The site on this target, an archaeal putative ATP-dependent zinc protease domain-containing protein, poses a mixed chemical problem. A binder must fit a short helix, nonpolar strand residues and polar loops, all interspersed with lysines, whose charged tips sit on greasy stems.

Target sequence: MKKRAKVNGKIIVGLTENVGLLSTNGNRKEVMAKIDTGATKSSIDIGLATKLKLGPVIKSKMVKSAHGNKLRPVIEAEILIAGKKMKTEFTLVDRSHMKYTVLVGVSLLKHGFLVNPSKK

Starting antibody Fv: VH: EVQLVQSGAEVKKPGSSVKVSCKASGGSIRDLVISWVRQAPGQGLEWMGGIAPLSDAVNYAQKFQGRVTITADESTSTAYMELSSLRSEDTAVYYCARLYIDPEKDVSYIASWGQGTLVTVSS VL: NFMLTQPHSVSESPGKTVTISCTRSSGNIDLFDMYWYQQRPGSAPTTVIYRDDARASGVPDRFSGSIDSSSNSASLTISGLKTEDEADYYCQSGPEDSEEKVFGGGTKLTVL

Structure prediction before any mutation:
């Protein structure tokens, strides 16, 4: 049974979510994403993006990190998250030493999501 | 199997630039992710950045941002790393390396390394 | 900002087992992945272990990787030691939410 919990019209997500990344030809890859309210921008692992043929880069964006300001490439991609499909921007980052290849940040979550840390 | 063949050794003066090439054979560079790693004499490994040519996406290490430019040319199946404003501390062997991207799992790792290019910066 | 600390050198006889440690100075090692590289004298590095304990293609199963959460360290273990295993070994990880790759200082393995 698939349920999409809502509060005041907003979709509830946990600290992780199974998301679908879609190409323009309809191919879909499901991965577990980190939901991170401490990150402004969403990101995709550069190796995963290459595997899925995502891109092209549409711009570069300066991102503030604990290690200083970094210039990161930006793509558009379609994501399916908690039953909602949307096309949004992702930075491409080598996430090879991190446990999650996809990170969902505040800029995406502002579009109709609430985070429940106790979910899942 | 894709093999990486790098350009030959170079001797450079401080303040100049060097451009090291990394040619992929046995396959196209388009579907690869190429990392650049250097090793100063008697020292360990140091990551410089990487490129995914298909998306034209580049990541740079903070230490080299502003001095390094990483590019790829699909028509020659060659990646390039250019380091500007050279100093004696930039004397090193420069390696390119290919990321293995698992077709099924969400995992990738550096799998194949080029032979290395010695760049010597001396006055 | 963190460091990966390895012993400078280790030695062992052919046929024996050696373990090379790699200690992460900050951040819980269980939240990150560890990689191991072998570099024989005069050669380019090669990848031995990825994601803590998985062997790269073509790497013999006498090479293994492990994590010790209590000491915040990783280990590369080589059993049935052969003379061709004589090399420098590097661990590698990175910081949270950054593409930076951080290498350990390297361990010279001597096979006597």
């Amino acid at each position: 049974m698939k349920k999409r919990a809502k509060v005041n019209g907003k979709i509830i997500v946990g600290l992780t979510e199974n998301v679908g990344l879609l190409s323009t030809n309809g191919n879909r890859k499901e991965v577990m994403a980190k939901i991170d309210t401490g990150a402004t921008k969403s990101s995709i692992d550069i190796g995963l993006a290459t595997k899925l043929k995502l891109g092209p880069v549409i711009k570069s964006k300066m991102v503030k990190s604990a290690h200083g300001n970094k210039l990161r490439p930006v793509i558009e991609a379609e994501i399916l998250i908690a039953g909602k499909k949307m096309k949004t921007e992702f930075t491409l980052v080598d996430r090879s030493h991190m446990k999650y290849t996809v990170l969902v940040g505040v800029s995406l979550l502002k579009h109709g999501f609430l985070v429940n840390p106790s979910k899942k | 199997e894709v093999q990486l063949v790098q350009s030959g050794a170079e001797v450079k003066k401080p303040g100049s630039s060097v451009k090291v090439s990394c040619k992929a054979s046995g396959g196209s560079i388009r579907d690869l992710v190429i990392s650049w790693v250097r090793q100063a004499p008697g020292q360990g490994l140091e990551w410089m950045g990487g490129i995914a040519p298909l998306s034209d996406a580049v990541n740079y290490a903070q230490k080299f941002q502003g001095r390094v430019t990483i590019t790829a040319d699909e028509s020659t199946s060659t990646a390039y790393m250019e380091l500007s404003s050279l100093r004696s501390e930039d004397t090193a062997v420069y390696y390119c390396a290919r990321l293995y991207i698992d077709p099924e799992k969400d995992v990738s790792y550096i799998a194949s390394w080029g032979q290395g290019t010695l760049v010597t910066v001396s006055s | 900002n963190f460091m990966l600390t390895q012993p400078h050198s280790v030695s062992e006889s052919p046929g024996k087992t050696v373990t090379i440690s790699c200690t992460r100075s900050s951040g819980n090692i269980d939240l990150f992945d560890m990689y191991w590289y072998q570099q024989r004298p005069g050669s380019a590095p090669t990848t031995v272990i990825y994601r803590d304990d998985a062997r790269a293609s073509g790497v013999p199963d006498r090479f293994s990787g492990s994590i010790d959460s209590s000491s915040n360290s990783a280990s590369l273990t080589i059993s049935g030691l052969k003379t061709e295993d004589e090399a420098d070994y590097y661990c590698q990880s990175g910081p949270e939410d950054s593409e930076e790759k951080v290498f350990g200082g390297g361990t010279k393995l001597t096979v006597l």

Every effect on binding described here, like every structure, comes from computation and not from experiment. Binder residues carry the prefix VH or VL, and unprefixed residues belong to the target. Numbering is sequential along each chain, not by an antibody scheme. Each variant is built on and compared with the reference, the best design so far.

## Variant 1

Problem: What do VH L54->F, VH L99->I and VL K101->A do to the starting design?

Solution: They are expected to hurt greatly. In the reference, VH L54 rests against K53, while VL K101 forms a salt bridge with D94 and a hydrogen bond with S96. Alanine can make neither bond, but the variant cannot be placed reliably, so the cause remains uncertain.

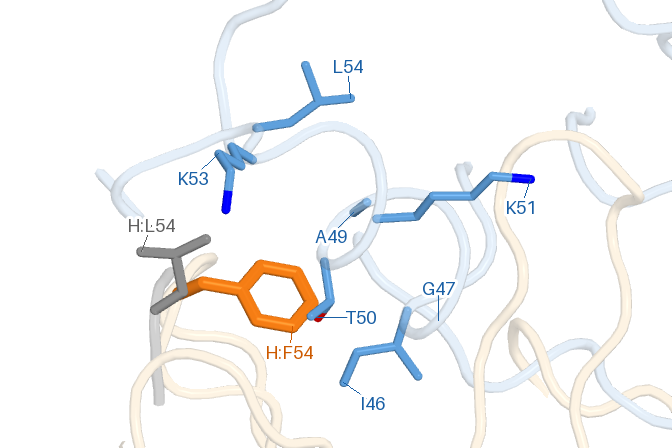
VH L54->F overlaid on the reference pose near T50 and K53, with the old side chain gray, the new one orange and target residues blue. The close-ups each come from a single predicted structure, whose polar contacts are dashed; the text follows the consensus of the predictions, so the two can differ.

## Variant 2

Problem: How does VH S55->H, in CDR-H2, fare?

Solution: Predicted affinity is higher, and this becomes the reference. Serine makes only a backbone hydrogen bond with V57. Histidine nestles against A49, T50, V57 and L92 and bonds to the L54 backbone. Its polar ring probably fills this largely nonpolar recess well enough to outweigh bonds lost elsewhere.

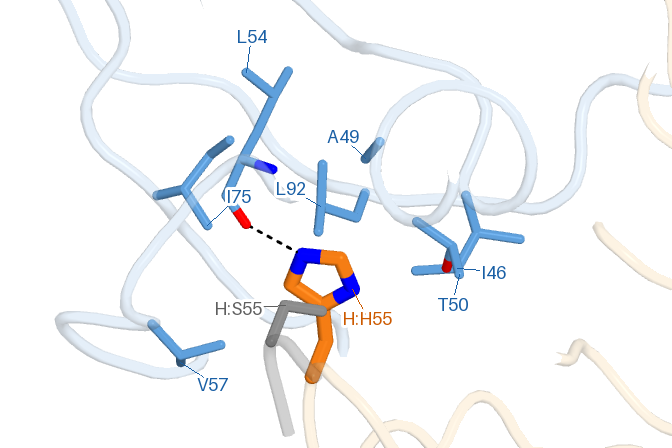
VH S55->H among A49, T50, V57 and L92.

## Variant 3

Problem: What follows from reversing a CDR-L1 charge with VL D33->R?

Solution: The mutation is predicted to stabilize the complex and is carried forward. Arginine retains aspartate's backbone bond with H97 and packing on H97 and K99, but trades the K99 salt bridge for a bond to that residue's backbone. VL L31 also gains a K99 backbone bond. Engaging this loop's main chain seems to matter more than matching its charge.

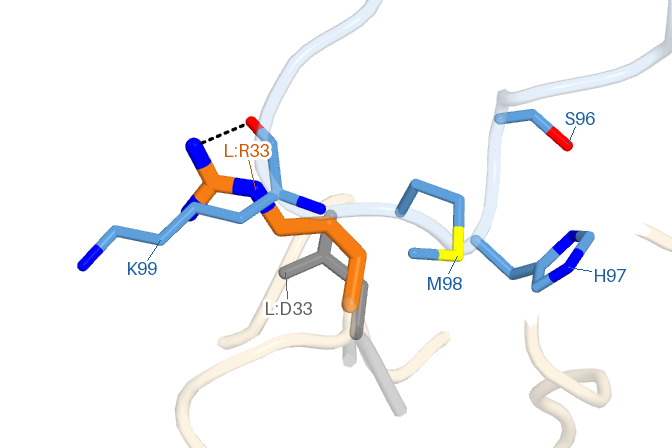
VL D33->R beside H97, M98 and K99.

## Variant 4

Problem: What happens with VL L31->I, VL F32->L and VL G94->P?

Solution: Predicted affinity is far lower. VL I31 lacks the backbone bond with K99, VL L32 only grazes H97 and M98 where phenylalanine packs, and VL P94 presses on H97. VL R33 also loses its K99 bond, suggesting a loosened hold on this loop.

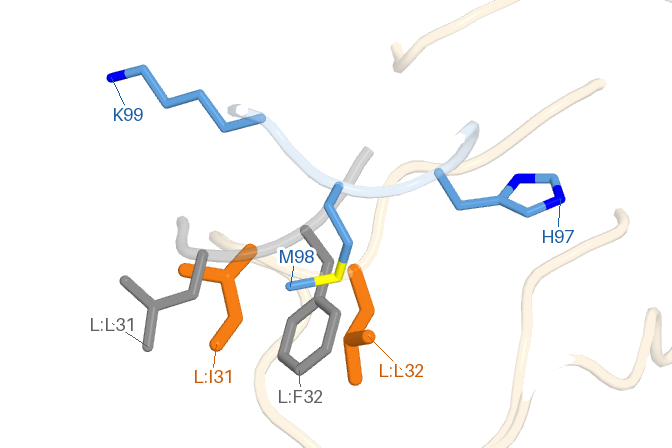
VL L31->I and VL F32->L near H97, M98 and K99.

## Variant 5

Problem: How do VH H55->Y, VL L31->D and VL P95->D compare with the reference?

Solution: Predicted affinity is about the same, so the reference stays. Tyrosine reaches additional residues, including I46 and I75. Both aspartates preserve existing backbone bonds, but VL D95 gives up proline's packing on H67. Gains and losses may cancel.

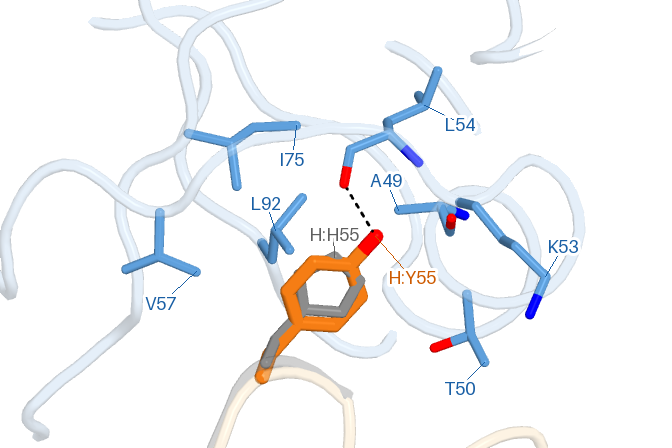
VH H55->Y among A49, V57, I75 and L92.

## Variant 6

Problem: What does an aromatic ring do in VL R33->Y?

Solution: It is expected to hurt. Tyrosine keeps the H97 backbone bond and adds packing on M98, but neither it nor VL L31 bonds to the K99 backbone. Extra packing and restored salt bridges elsewhere apparently fail to compensate.

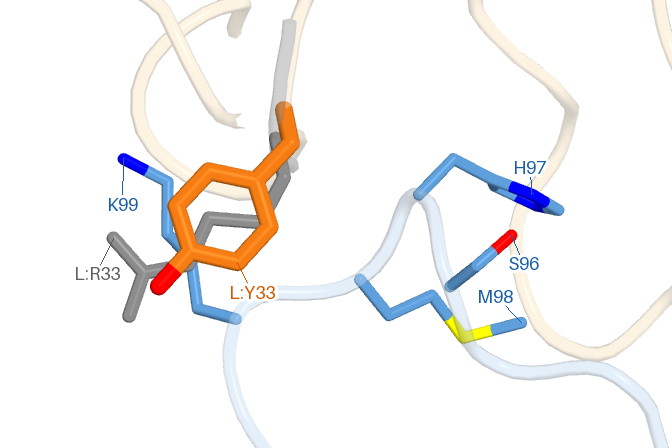
VL R33->Y beside H97, M98 and K99.

## Variant 7

Problem: What comes of VH I101->F, VL L31->D and VL E100->D?

Solution: Together they are expected to help, and all three enter the reference. In CDR-H3, phenylalanine extends isoleucine's contacts with L48 and K51 to K29 and G47, plausibly because a broad ring suits lysine stems. VL D100 adds a salt bridge with K70, and VL D31 keeps the K99 backbone bond. No single mutation can be credited.

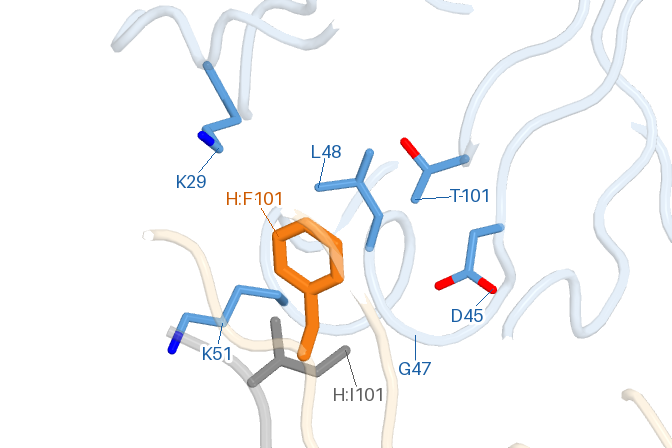
VH I101->F near K29, G47, L48 and K51.

## Variant 8

Problem: Where do VH H55->Y, VH F101->I and VL F32->Y lead?

Solution: The set is predicted to destabilize the complex. VH Y55 again broadens its contacts, and VL Y32 still lies against M98. Isoleucine, however, loses K29 and L48, and neighboring VH Y100 loses its hydrogen bond to K51. Poorer coverage of the helix may be responsible.

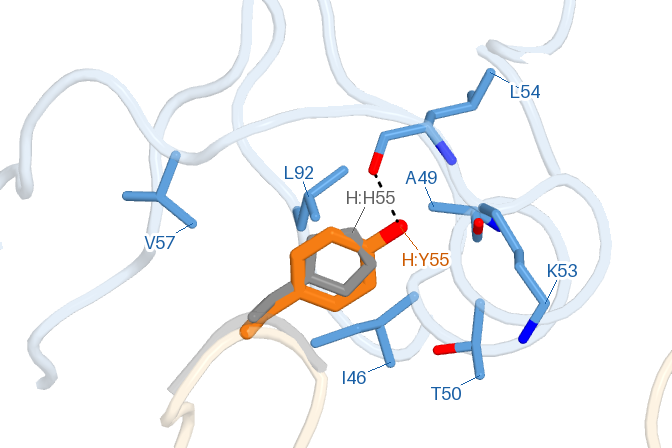
VH H55->Y among I46, A49, T50 and V57.

## Variant 9

Problem: What is the effect of shortening a CDR-L3 acid with VL E99->D?

Solution: Little change in binding is predicted, and the reference stands. Aspartate gives up the R72 salt bridge and K70 packing, stays against V93 and D94, and bonds to the D94 backbone. The exchange appears roughly even.

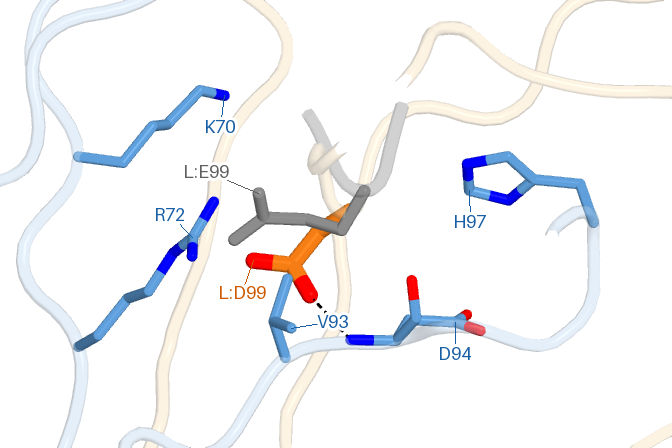
VL E99->D near K70, R72, V93 and D94.

## Variant 10

Problem: How does a polar side chain fare in CDR-H3, with VH L99->Q?

Solution: Predicted affinity holds about level, and the mutation is not kept. Leucine only brushes D94, whereas glutamine hydrogen-bonds to it. That gain may be offset as VH Y100 releases K51 and VH F101 leaves K29.

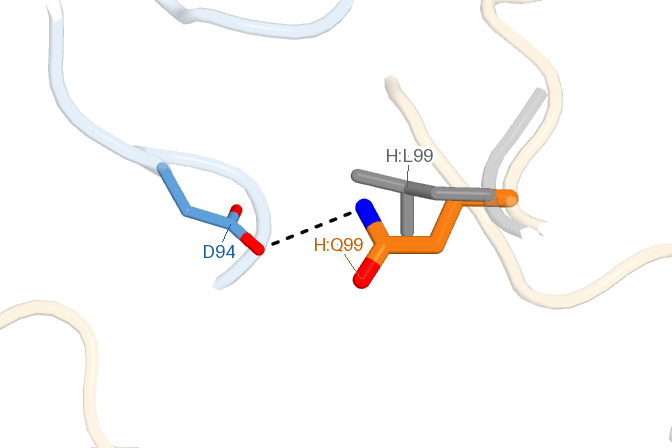
VH L99->Q beside D94.

## Variant 11

Problem: What results from VH V33->Y, VH F101->V and VL G94->H?

Solution: They are predicted to destabilize the complex severely. VH Y33 exchanges contact with T50 for I46 and D94. VH V101 retains only G47 of the ring's partners, and VL H94 pushes against H97. Lost helix packing and crowding at the loop are both plausible causes.

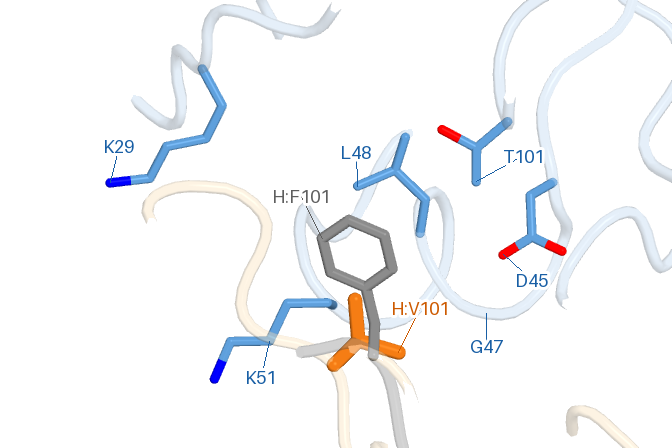
VH F101->V near K29, G47, L48 and K51.

## Variant 12

Problem: How does the interface respond to VH V58->L, VH F101->E and VL R33->D?

Solution: Predicted affinity is much lower. VH L58 loses a marginal contact with L71, and VH E101 packs only on K51. VL D33 regains the K99 salt bridge but forfeits arginine's packing and its bonds to the M98 and K99 backbones. Acids facing lysines seem a poor substitute for close fit.

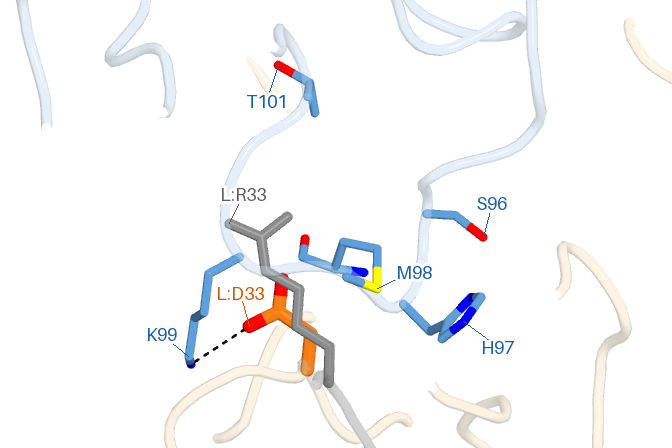
VL R33->D beside H97, M98 and K99.

## Variant 13

Problem: What do VH Y100->R, VL D31->Q and VL G94->K bring?

Solution: This combination is expected to hurt. Arginine loses tyrosine's hydrogen bond to K51 and finds no lasting partner, glutamine loses the K99 backbone bond, and lysine adds bulk against H97 and M98. Any of these could contribute.

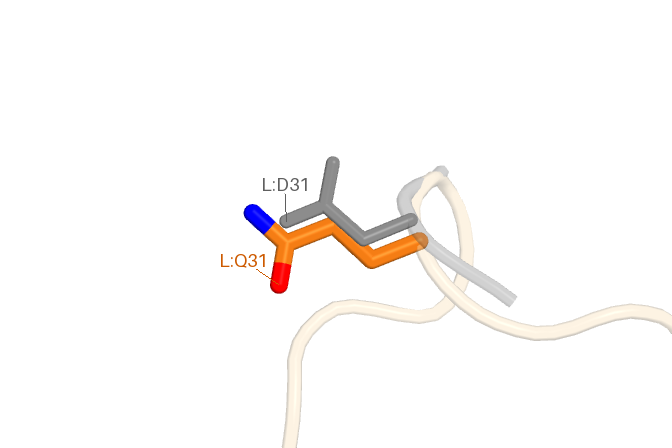
VL D31->Q, with no target residue close enough to draw.

## Variant 14

Problem: What does VL G94->E do alone in CDR-L3?

Solution: It is predicted to destabilize the complex strongly. Glycine scarcely meets H97. Glutamate packs against it and hydrogen-bonds to it, but brings negative charge close to D94, while VL P95 loses its backbone bond to H97. Repulsion may contribute, yet every variant replacing this glycine fares worse, suggesting limited room as well.

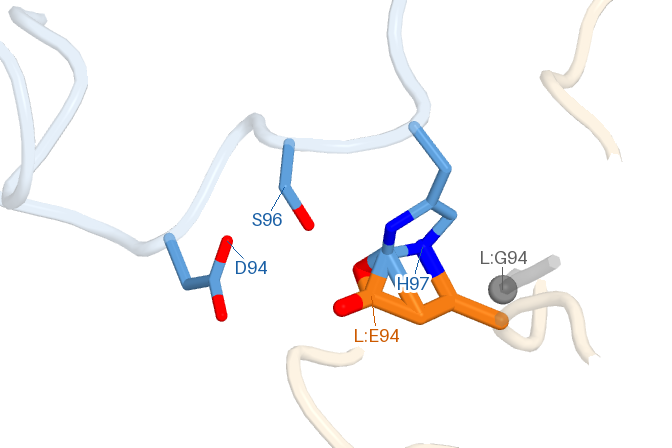
VL G94->E near D94, S96 and H97.

## Variant 15

Problem: How do VH H55->T, VL R33->E and VL D100->E perform?

Solution: They are expected to hurt badly. Threonine merely skims the recess that histidine fills. VL E33 forms a K99 salt bridge but loses the bonds to the M98 and K99 backbones. VL E100 keeps its H67 and K70 contacts, making the other two mutations likelier causes.

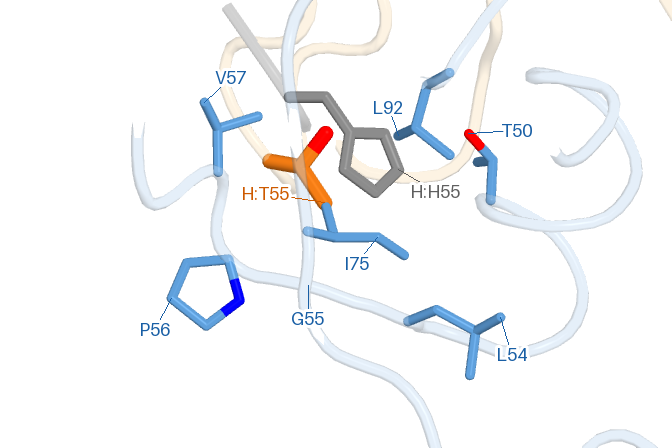
VH H55->T near L54, V57 and L92.

## What this target wants

The best design overall is variant 7, with far higher predicted affinity than the start. It carries VH S55->H, VH I101->F, VL L31->D, VL D33->R and VL E100->D.

Final sequence: VH: EVQLVQSGAEVKKPGSSVKVSCKASGGSIRDLVISWVRQAPGQGLEWMGGIAPLHDAVNYAQKFQGRVTITADESTSTAYMELSSLRSEDTAVYYCARLYFDPEKDVSYIASWGQGTLVTVSS VL: NFMLTQPHSVSESPGKTVTISCTRSSGNIDDFRMYWYQQRPGSAPTTVIYRDDARASGVPDRFSGSIDSSSNSASLTISGLKTEDEADYYCQSGPEDSEDKVFGGGTKLTVL

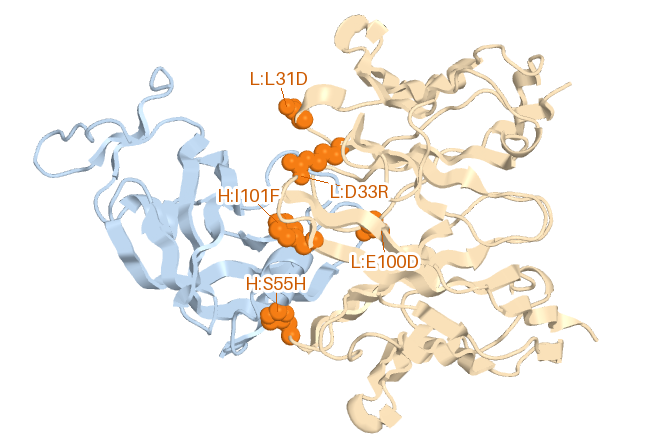
The final complex, with the target pale blue, the binder pale orange and side chains that differ from the start as orange spheres.

The predictions favor histidine at VH 55, filling the recess lined by I46, A49, V57 and L92, and arginine at VL 33, engaging the backbone from H97 to K99. Single mutations support both choices. They also favor phenylalanine at VH 101 against the helix and K29, though that evidence comes only from combinations.

Around these positions, the best model has acids at VL 99 and VL 100 facing R72 and K70, lysine at VL 101 paired with D94, and a backbone bond from VL 31 to K99. The predictions argue for keeping glycine at VL 94, and against shrinking VH 55 or VH 101 or giving up packing and backbone bonds just to place an acid beside a lysine.